# Side-chain substitutions in a minibinder against a Dorea DUF3846 protein

A tyrosine on a loop, just ahead of a short strand, marked the site on the target, a DUF3846 domain-containing protein from Dorea. Nearby lay a pair of glutamates and a small hydrophobic patch.

Target sequence: MKTLKITTNNEILIVDVDLNDYKSIKKELGGYAESVLTGVMHEYFKTSVLMLVDEEGLIKNLPINVVASHFYGYQIHGQVIAGDVIFAISLGENMTGFGERDSEQWMDKMLRDFPVLRRSRSNDSK

Starting binder, 81 residues: DFDFMAIRTEEFDGIRRYIYRVDPDDVRDPDDYEEVYDFFEKRAERKVSYYKSLGLDYDFDIDMEPLPDGSAKVIIDLYPV

In silico complex, binder last:
């Protein structure tokens, strides 16, 4: 399923991840995942969107993800997000991606809302 | 290794609680539970070491609970010492 990823280099891209397979998520993140849902995210997306992050990103000293840290609400929680992140939609016990069309729409909106972001891939066919 | 995800973290009374779901295929018999416990114990030790580098002293507890779908719930509690 297609969904969005934001890297520590402030690149935003569409990725294909099986969000019901922990191994697929782990491969995409480079580590075991933690799901994050915050008030900042709820206000932005208006739906049950989860951010999947490397559970040990801080322990591993991965680079700080500035946009992910904003979605986390670092000003409220006193903690930042380190490592790449991917977005998912919560369906109770399961997760799904945005799909290709909605991923493109959210990517375009995030590029406007977060000027630090850069599109990682110019070819939308992949 | 094991298929798992951290599904939630909580903070209460100075305790940092980490809650995981481990895939049913990795917890089919009692020997699996011992292996999973040892694995999460090492992860808990890394968390304690991380916070110690920040000037915070924690100890930890691990609890494991089978769930109705055959998965296991693992809880790591870091509590101040």
């Amino acid at each position: 399923m297609k969904t969005l990823k934001i890297t520590t280099n402030n690149e935003i891209l569409i990725v294909d991840v099986d969000l019901n397979d922990y191994k697929s998520i782990k491969k995409e993140l480079g580590g075991y995942a933690e799901s994050v849902l915050t008030g900042v995210m709820h206000e932005y997306f208006k739906t049950s969107v989860l951010m999947l992050v490397d559970e040990e990103g801080l322990i591993k000293n991965l680079p700080i993800n500035v946009v992910a840290s904003h979605f986390y609400g670092y000003q409220i929680h006193g903690q930042v997000i380190a490592g790449d992140v991917i977005f998912a939609i919560s369906l109770g016990e399961n997760m799904t991606g945005f799909g290709e069309r909605d991923s493109e729409q959210w990517m375009d909106k995030m590029l406007r809302d977060f000027p630090v972001l850069r599109r990682s891939r110019s070819n939308d066919s992949k | 290794d094991f298929d798992f995800m951290a599904i939630r973290t909580e903070e209460f009374d100075g305790i940092r609680r980490y809650i995981y779901r481990v895939d049913p295929d990795d917890v089919r018999d009692p020997d699996d539970y011992e292996e999973v416990y040892d694995f999460f114990e090492k992860r808990a030790e890394r968390k304690v070491s991380y916070y110690k580098s920040l000037g915070l002293d924690y100890d930890f507890d691990i609890d494991m609970e089978p769930l109705p779908d055959g998965s296991a719930k693992v809880i790591i509690d870091l509590y101040p010492v």

The binder's first strand paired with target Ala33 and Ser35, and its first helix faced target Tyr32, Glu55, Glu56, Leu58 and Ile59. All structures and binding outcomes here were computed, and none was measured experimentally. Each mutant was built on the best design so far, called the parent, and compared with it.

## 1. Arg43Leu

Here Arg43Leu lowered predicted binding. In the binder's first helix, Arg43 had formed salt bridges with target Glu55 and Glu56 and packed against the latter. The mutant could not be placed reliably on the target, probably because leucine offered no charge to this acidic pair. The parent was retained.

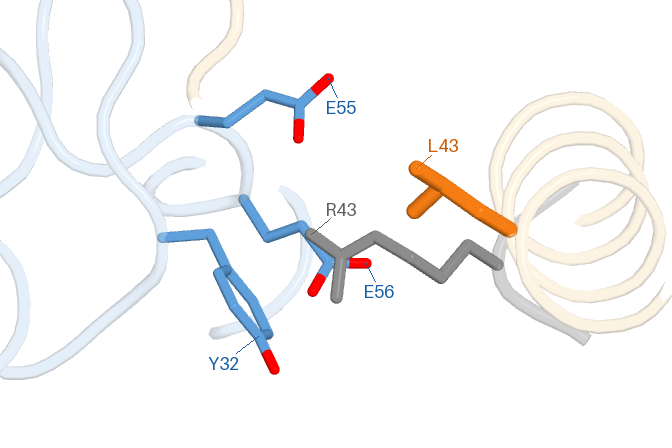
Arg43Leu near target Tyr32, Glu55 and Glu56, with the old side chain gray, the new one orange and target residues blue. In every panel, a dashed line is a polar contact in that particular model; the text goes by what most predictions agree on, which may be fewer bonds.

## 2. Phe2His/Arg46His

With Phe2His/Arg46His in place, the target was predicted to be engaged far worse than by the parent. Binder Phe2, in the N-terminal loop, had made a backbone hydrogen bond to target Tyr32, and helical Arg46 a salt bridge with target Glu56. No dependable complex emerged. Histidine, shorter and mostly neutral, may have replaced arginine poorly, but the two effects could not be separated. Both substitutions were dropped.

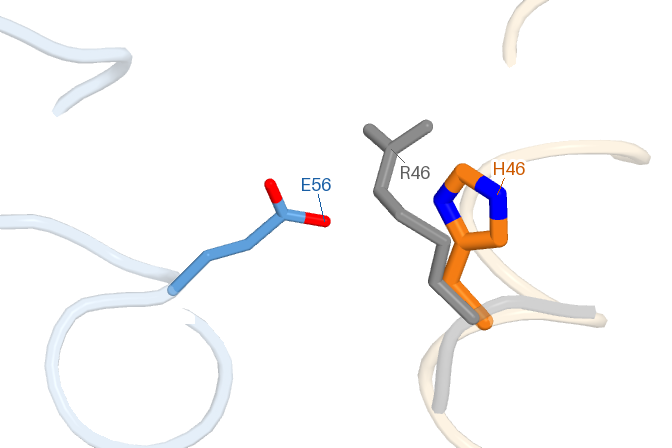
Arg46His beside target Glu56.

## 3. Phe4Met/Tyr50Phe

Binding-wise, the Phe4Met/Tyr50Phe mutant was predicted to be improved. Met4 on the binder's first strand packed against target Tyr32, and Phe50 on the helix against target Leu58 and Ile59, as their predecessors had. Binder Arg43 gained packing on Tyr32, although binder Asp3 came close to the like-charged target Asp21. Losing a hydroxyl might have suited the hydrophobic patch, but neither substitution was isolated. This mutant became the parent.

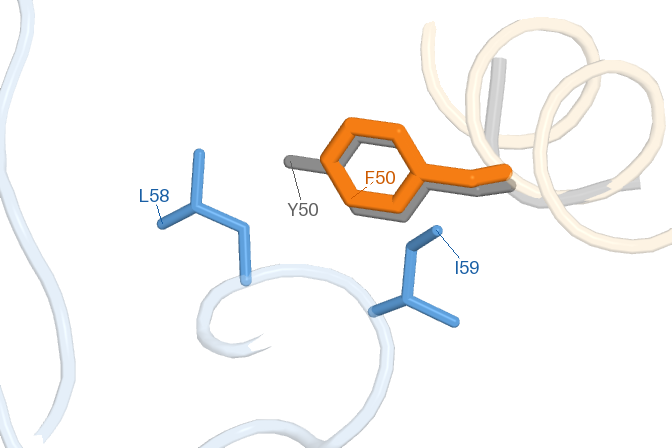
Tyr50Phe beside target Leu58 and Ile59.

## 4. Ala6Ile

When Ala6Ile was introduced into the parent, modelled binding was greatly weakened. Binder Ala6, on the first strand, had formed backbone hydrogen bonds with target Ala33 and Ser35 and packed on Glu34 and Glu55. Isoleucine kept only the Ala33 and Glu34 contacts. Binder Met5 also lost its packing on target Ser35, and Arg43 its packing on Tyr32. Branching next to the backbone may have disturbed the strand pairing. Ala6 stayed.

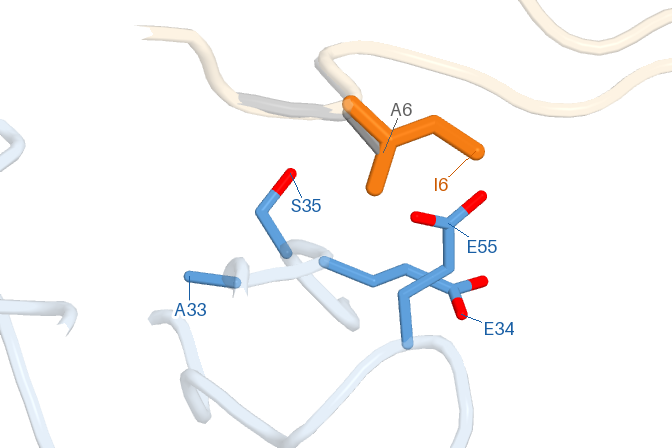
Ala6Ile among target Ala33, Glu34, Ser35 and Glu55.

## 5. Asp1Gln/Phe50Leu

Here Asp1Gln/Phe50Leu reduced predicted binding. At the binder's N-terminus, Asp1 had formed a salt bridge with target Lys26 and a hydrogen bond to Tyr32; neutral glutamine made only a backbone hydrogen bond to Tyr32. The smaller Leu50 touched target Ile59 but no longer Leu58, and binder Ala6 lost contact with target Glu55. Either substitution could have been responsible, and neither was kept.

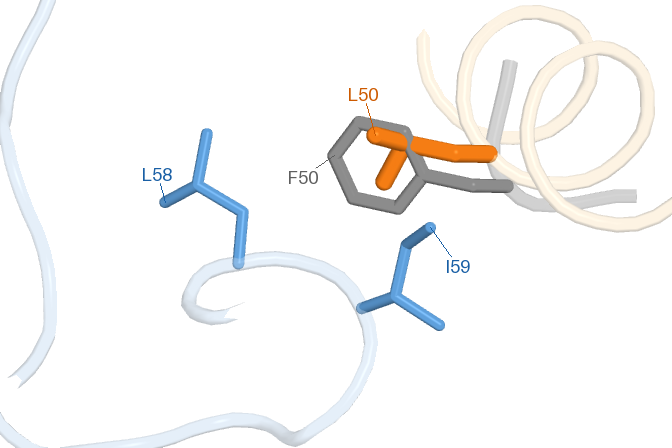
Phe50Leu beside target Leu58 and Ile59.

## 6. Ala6Leu

With Ala6Leu in place, the binder was predicted to engage the target better than the parent did. Leucine preserved both backbone bonds to target Ala33 and Ser35 and the packing on Glu34 and Glu55. Binder Arg21 gained a hydrogen bond to target Tyr22, while Met5 lost its packing on Ser35. Leucine branches one carbon farther out than isoleucine, which plausibly let it add bulk without upsetting the paired strands. It was carried forward.

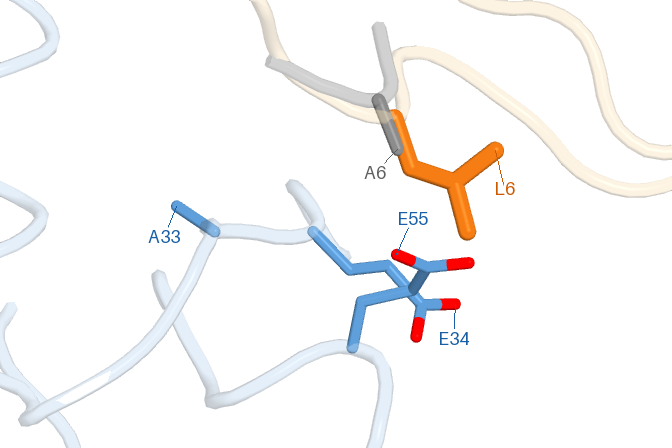
Ala6Leu among target Ala33, Glu34 and Glu55.

## 7. Met4Lys

Predicted binding of the Met4Lys mutant was severely impaired. Binder Met4 had rested against target Tyr32, and with lysine there the complex had no trustworthy arrangement. The two side chains are similarly long and flexible, so the charge was the likelier problem beside the aromatic ring. Met4 was retained.

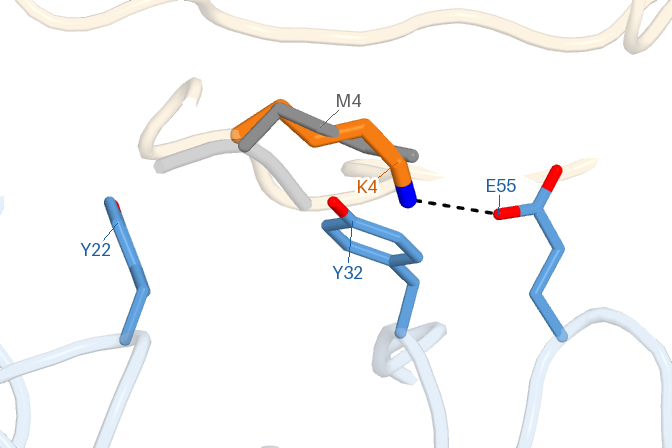
Met4Lys near target Tyr22, Tyr32 and Glu55.

## 8. Asp3Gly/Arg21Ile/Met64Leu

When Asp3Gly/Arg21Ile/Met64Leu was introduced, predicted binding improved. Binder Asp3, in the N-terminal loop, had packed on target Tyr22 and Lys23 and formed a salt bridge with the lysine; glycine only grazed them. On the second strand, Ile21 replaced arginine's hydrogen bond to target Tyr22 with a marginal contact. Position 64, on the third strand, had no consistent target contact before or after.

Elsewhere, binder Asp26 gained a salt bridge with target Lys23, and binder Asp1 a hydrogen bond to target Tyr32. These may have offset the losses, but no single substitution could be credited. All three entered the parent.

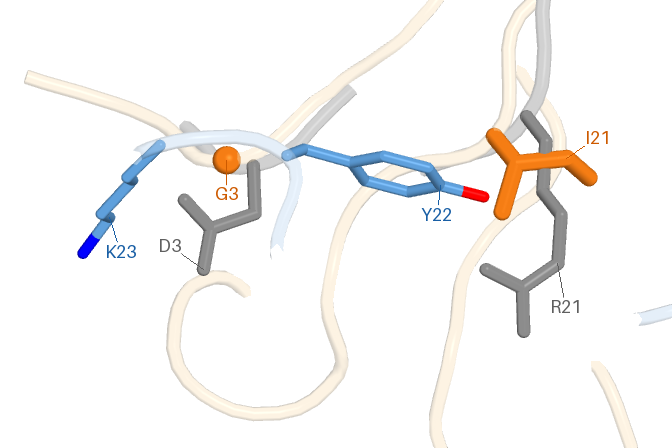
Asp3Gly and Arg21Ile near target Tyr22 and Lys23.

## 9. Arg43Phe

Here Arg43Phe sharply lowered predicted binding. The ring packed on target Tyr32, Glu55 and Glu56, but arginine's salt bridges to both glutamates were gone, as was the backbone hydrogen bond from binder Phe2 to Tyr32. Together with the leucine mutant, this suggested that packing could not replace positive charge here. Arg43 stayed.

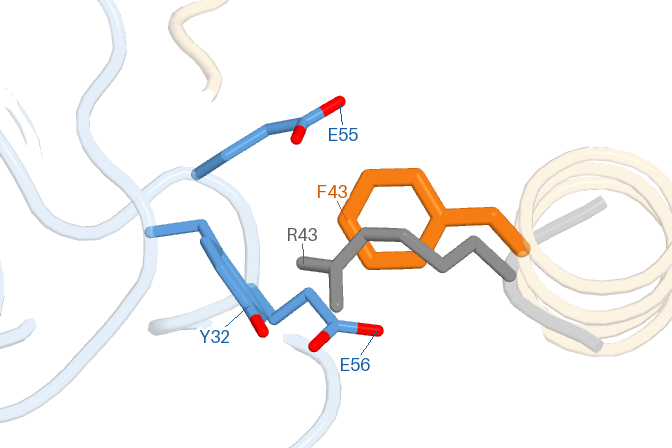
Arg43Phe among target Tyr32, Glu55 and Glu56.

## 10. Met5Phe

With Met5Phe in place, modelled engagement of the target was far poorer than the parent's. Binder Met5, on the first strand, had packed against target Tyr22, Ala33 and Met95. Phenylalanine kept these contacts and also reached Ser35 and Leu52, while binder Arg43 lost its packing on target Tyr32. Touching more residues did not help, perhaps because a rigid ring fitted this pocket less well than flexible methionine. The substitution was discarded.

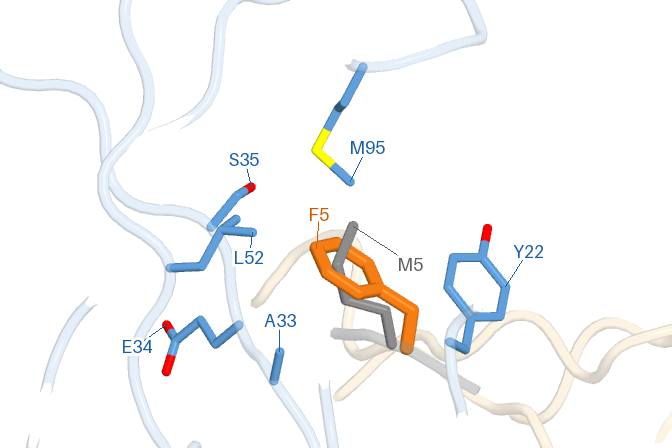
Met5Phe among target Tyr22, Ala33, Glu34, Ser35, Leu52 and Met95.

## 11. Leu6Phe

The Leu6Phe mutant was predicted to bind much more weakly. Binder Leu6 had bonded through its backbone to target Ala33 and Ser35 and packed on Glu34 and Glu55, but the mutant found no reliable placement. An aromatic ring was possibly too large for the space beside the paired strands. The parent was unchanged.

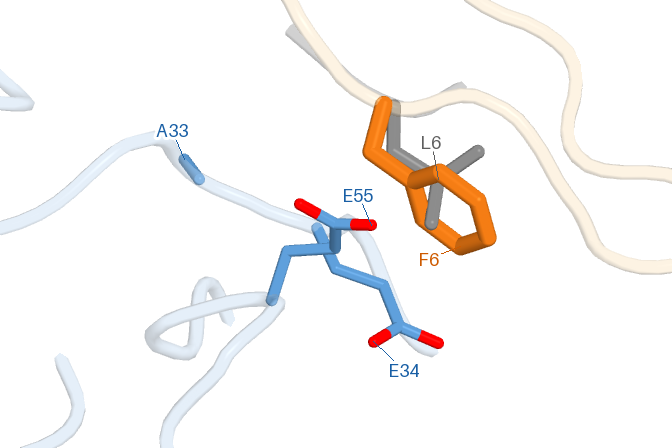
Leu6Phe near target Ala33, Glu34 and Glu55.

## 12. Leu6Asn

When Leu6Asn was introduced into the parent, computed binding improved. Asparagine kept leucine's backbone bonds and packing and added a hydrogen bond to target Glu55. Binder Met5 regained contact with target Ser35. Asparagine branches at the same carbon as leucine but carries an amide, which probably suited the acidic surroundings better. This mutant became the parent.

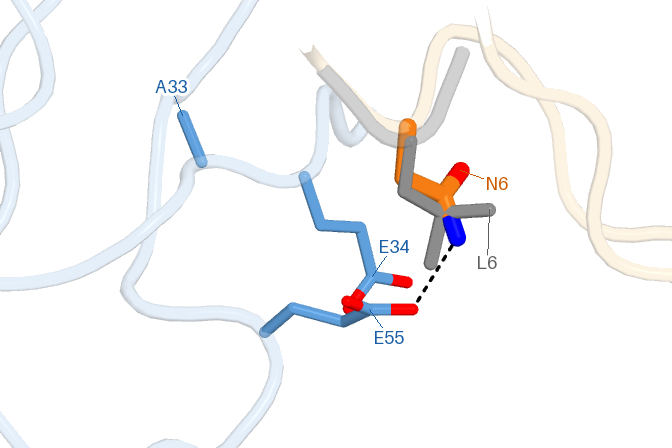
Leu6Asn among target Ala33, Glu34 and Glu55.

## 13. Met4Ile/Phe39Tyr

Here Met4Ile/Phe39Tyr cut predicted binding greatly. Binder position 4 on the strand and position 39 on the helix both packed against target Tyr32 before and after, so the contacts did not explain the decline. Isoleucine's branching or tyrosine's hydroxyl might have spoiled a close fit. Neither was carried forward.

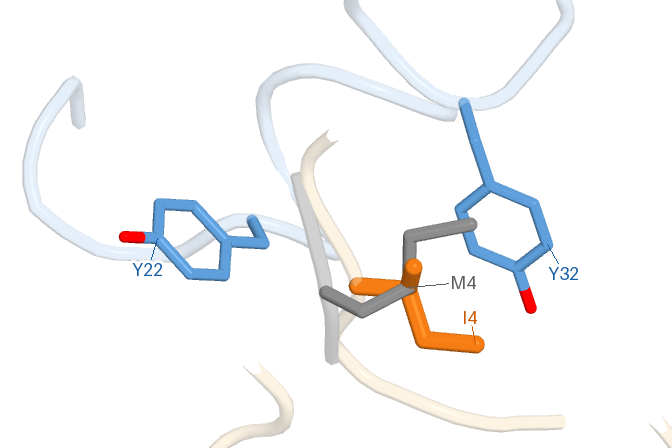
Met4Ile near target Tyr22 and Tyr32.

## 14. Met5Tyr

With Met5Tyr in place, the target was expected to be held far less well than by the parent. Tyrosine touched target Tyr22 and Ala33 but lost methionine's contacts with Ser35 and Met95. Binder Asn6 lost its hydrogen bond to target Glu55, and Ile21 the packing it had by then made on Tyr22. Binder Asp23 moved away from the like-charged target Asp21, evidently too little compensation. As with phenylalanine, a ring seemed to fit poorly. Met5 stayed.

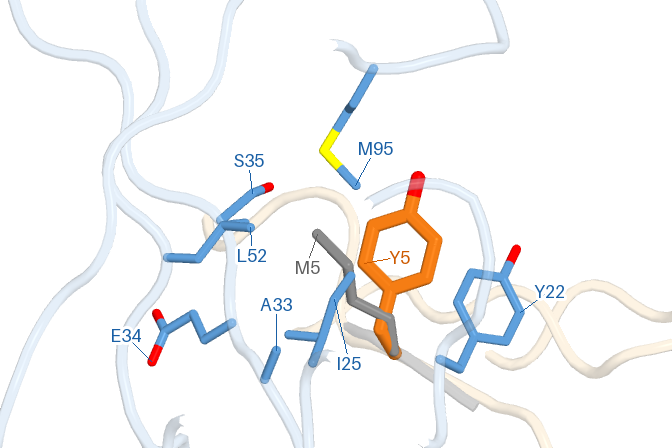
Met5Tyr among target Tyr22, Ile25, Ala33, Glu34, Ser35, Leu52 and Met95.

## 15. Asp1Glu/Phe39Thr/Phe50Tyr

In predicted binding, the Asp1Glu/Phe39Thr/Phe50Tyr mutant was greatly impaired. Binder Glu1 kept the salt bridge with target Lys26 but lost the hydrogen bond to Tyr32. The small Thr39 made no lasting target contact, and binder Arg43 also came off Tyr32. Tyr50 still packed on target Leu58 and Ile59. The losses converged on Tyr32, suggesting a cause without isolating a substitution. The parent was retained.

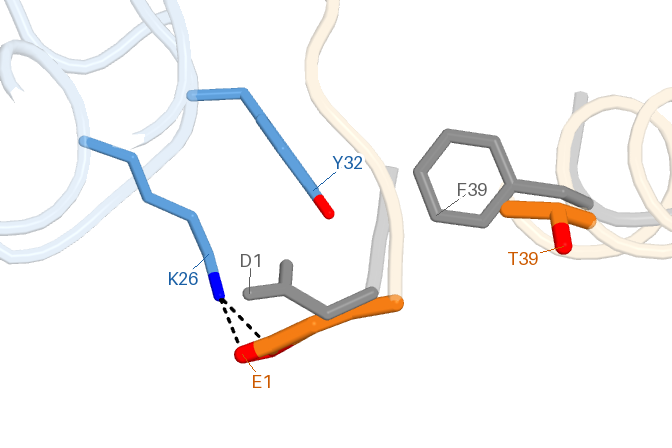
Asp1Glu and Phe39Thr near target Lys26 and Tyr32.

## 16. Met4Glu/Asn6Tyr/Ile21Arg

When Met4Glu/Asn6Tyr/Ile21Arg was introduced, predicted binding was greatly weakened. In the parent, Met4 had packed on target Tyr32, Asn6 had paired with the target strand and bonded to Glu55, and Ile21 had packed on target Tyr22. The mutant gave no credible complex. A charge at binder position 4 and a ring at position 6 each echoed an earlier unfavorable substitution, though their shares were unknown. None of the three was kept.

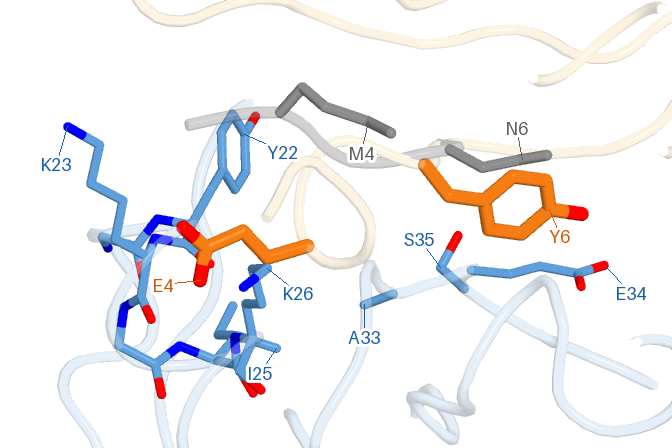
Asn6Tyr and Met4Glu, with the mutant laid onto the parent's pose, near target Asp21 through Lys26 and Ala33 through Ser35.

## The resulting design

The best design was mutant 12, which carried Asp3Gly/Phe4Met/Ala6Asn/Arg21Ile/Tyr50Phe/Met64Leu relative to the start. It was predicted to bind far better than the starting binder, with a confidently modelled interface.

Final sequence: DFGMMNIRTEEFDGIRRYIYIVDPDDVRDPDDYEEVYDFFEKRAERKVSFYKSLGLDYDFDIDLEPLPDGSAKVIIDLYPV

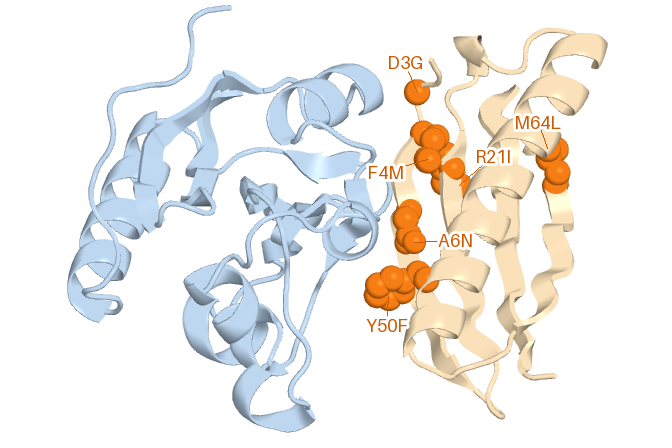
The whole final complex, with the target pale blue, the binder pale orange and side chains that differ from the start as orange spheres.

## What the target wanted from a binder

The predictions favored a binder strand paired with target Ala33 and Ser35 through the backbone of positions 6 and 7. At binder position 6, asparagine did best and leucine also surpassed alanine, whereas isoleucine and phenylalanine were costly. At position 5, flexible methionine suited the pocket of target Tyr22, Ala33 and Met95 far better than either aromatic ring tried.

Around target Tyr32, the favored design placed nonpolar Met4 and Phe39, with hydrogen bonds from Asp1 and the Phe2 backbone. Lysine at position 4 was strongly disfavored, as were both combined mutants that altered Phe39.

Facing target Glu55 and Glu56, the predictions favored positive charge, most clearly at binder Arg43, where hydrophobic replacements did worse. Binder Arg46 and Lys47 added salt bridges, and Tyr20 a hydrogen bond. At the edges, binder Asp1 and Asp26 paired with target Lys26 and Lys23, Ile21 rested on target Tyr22, and Phe50 covered target Leu58 and Ile59, although none of these was tested alone.

Overall, the predictions argued against trading salt bridges at Arg43 for packing, placing a charge at position 4, and putting rings at positions 5 or 6.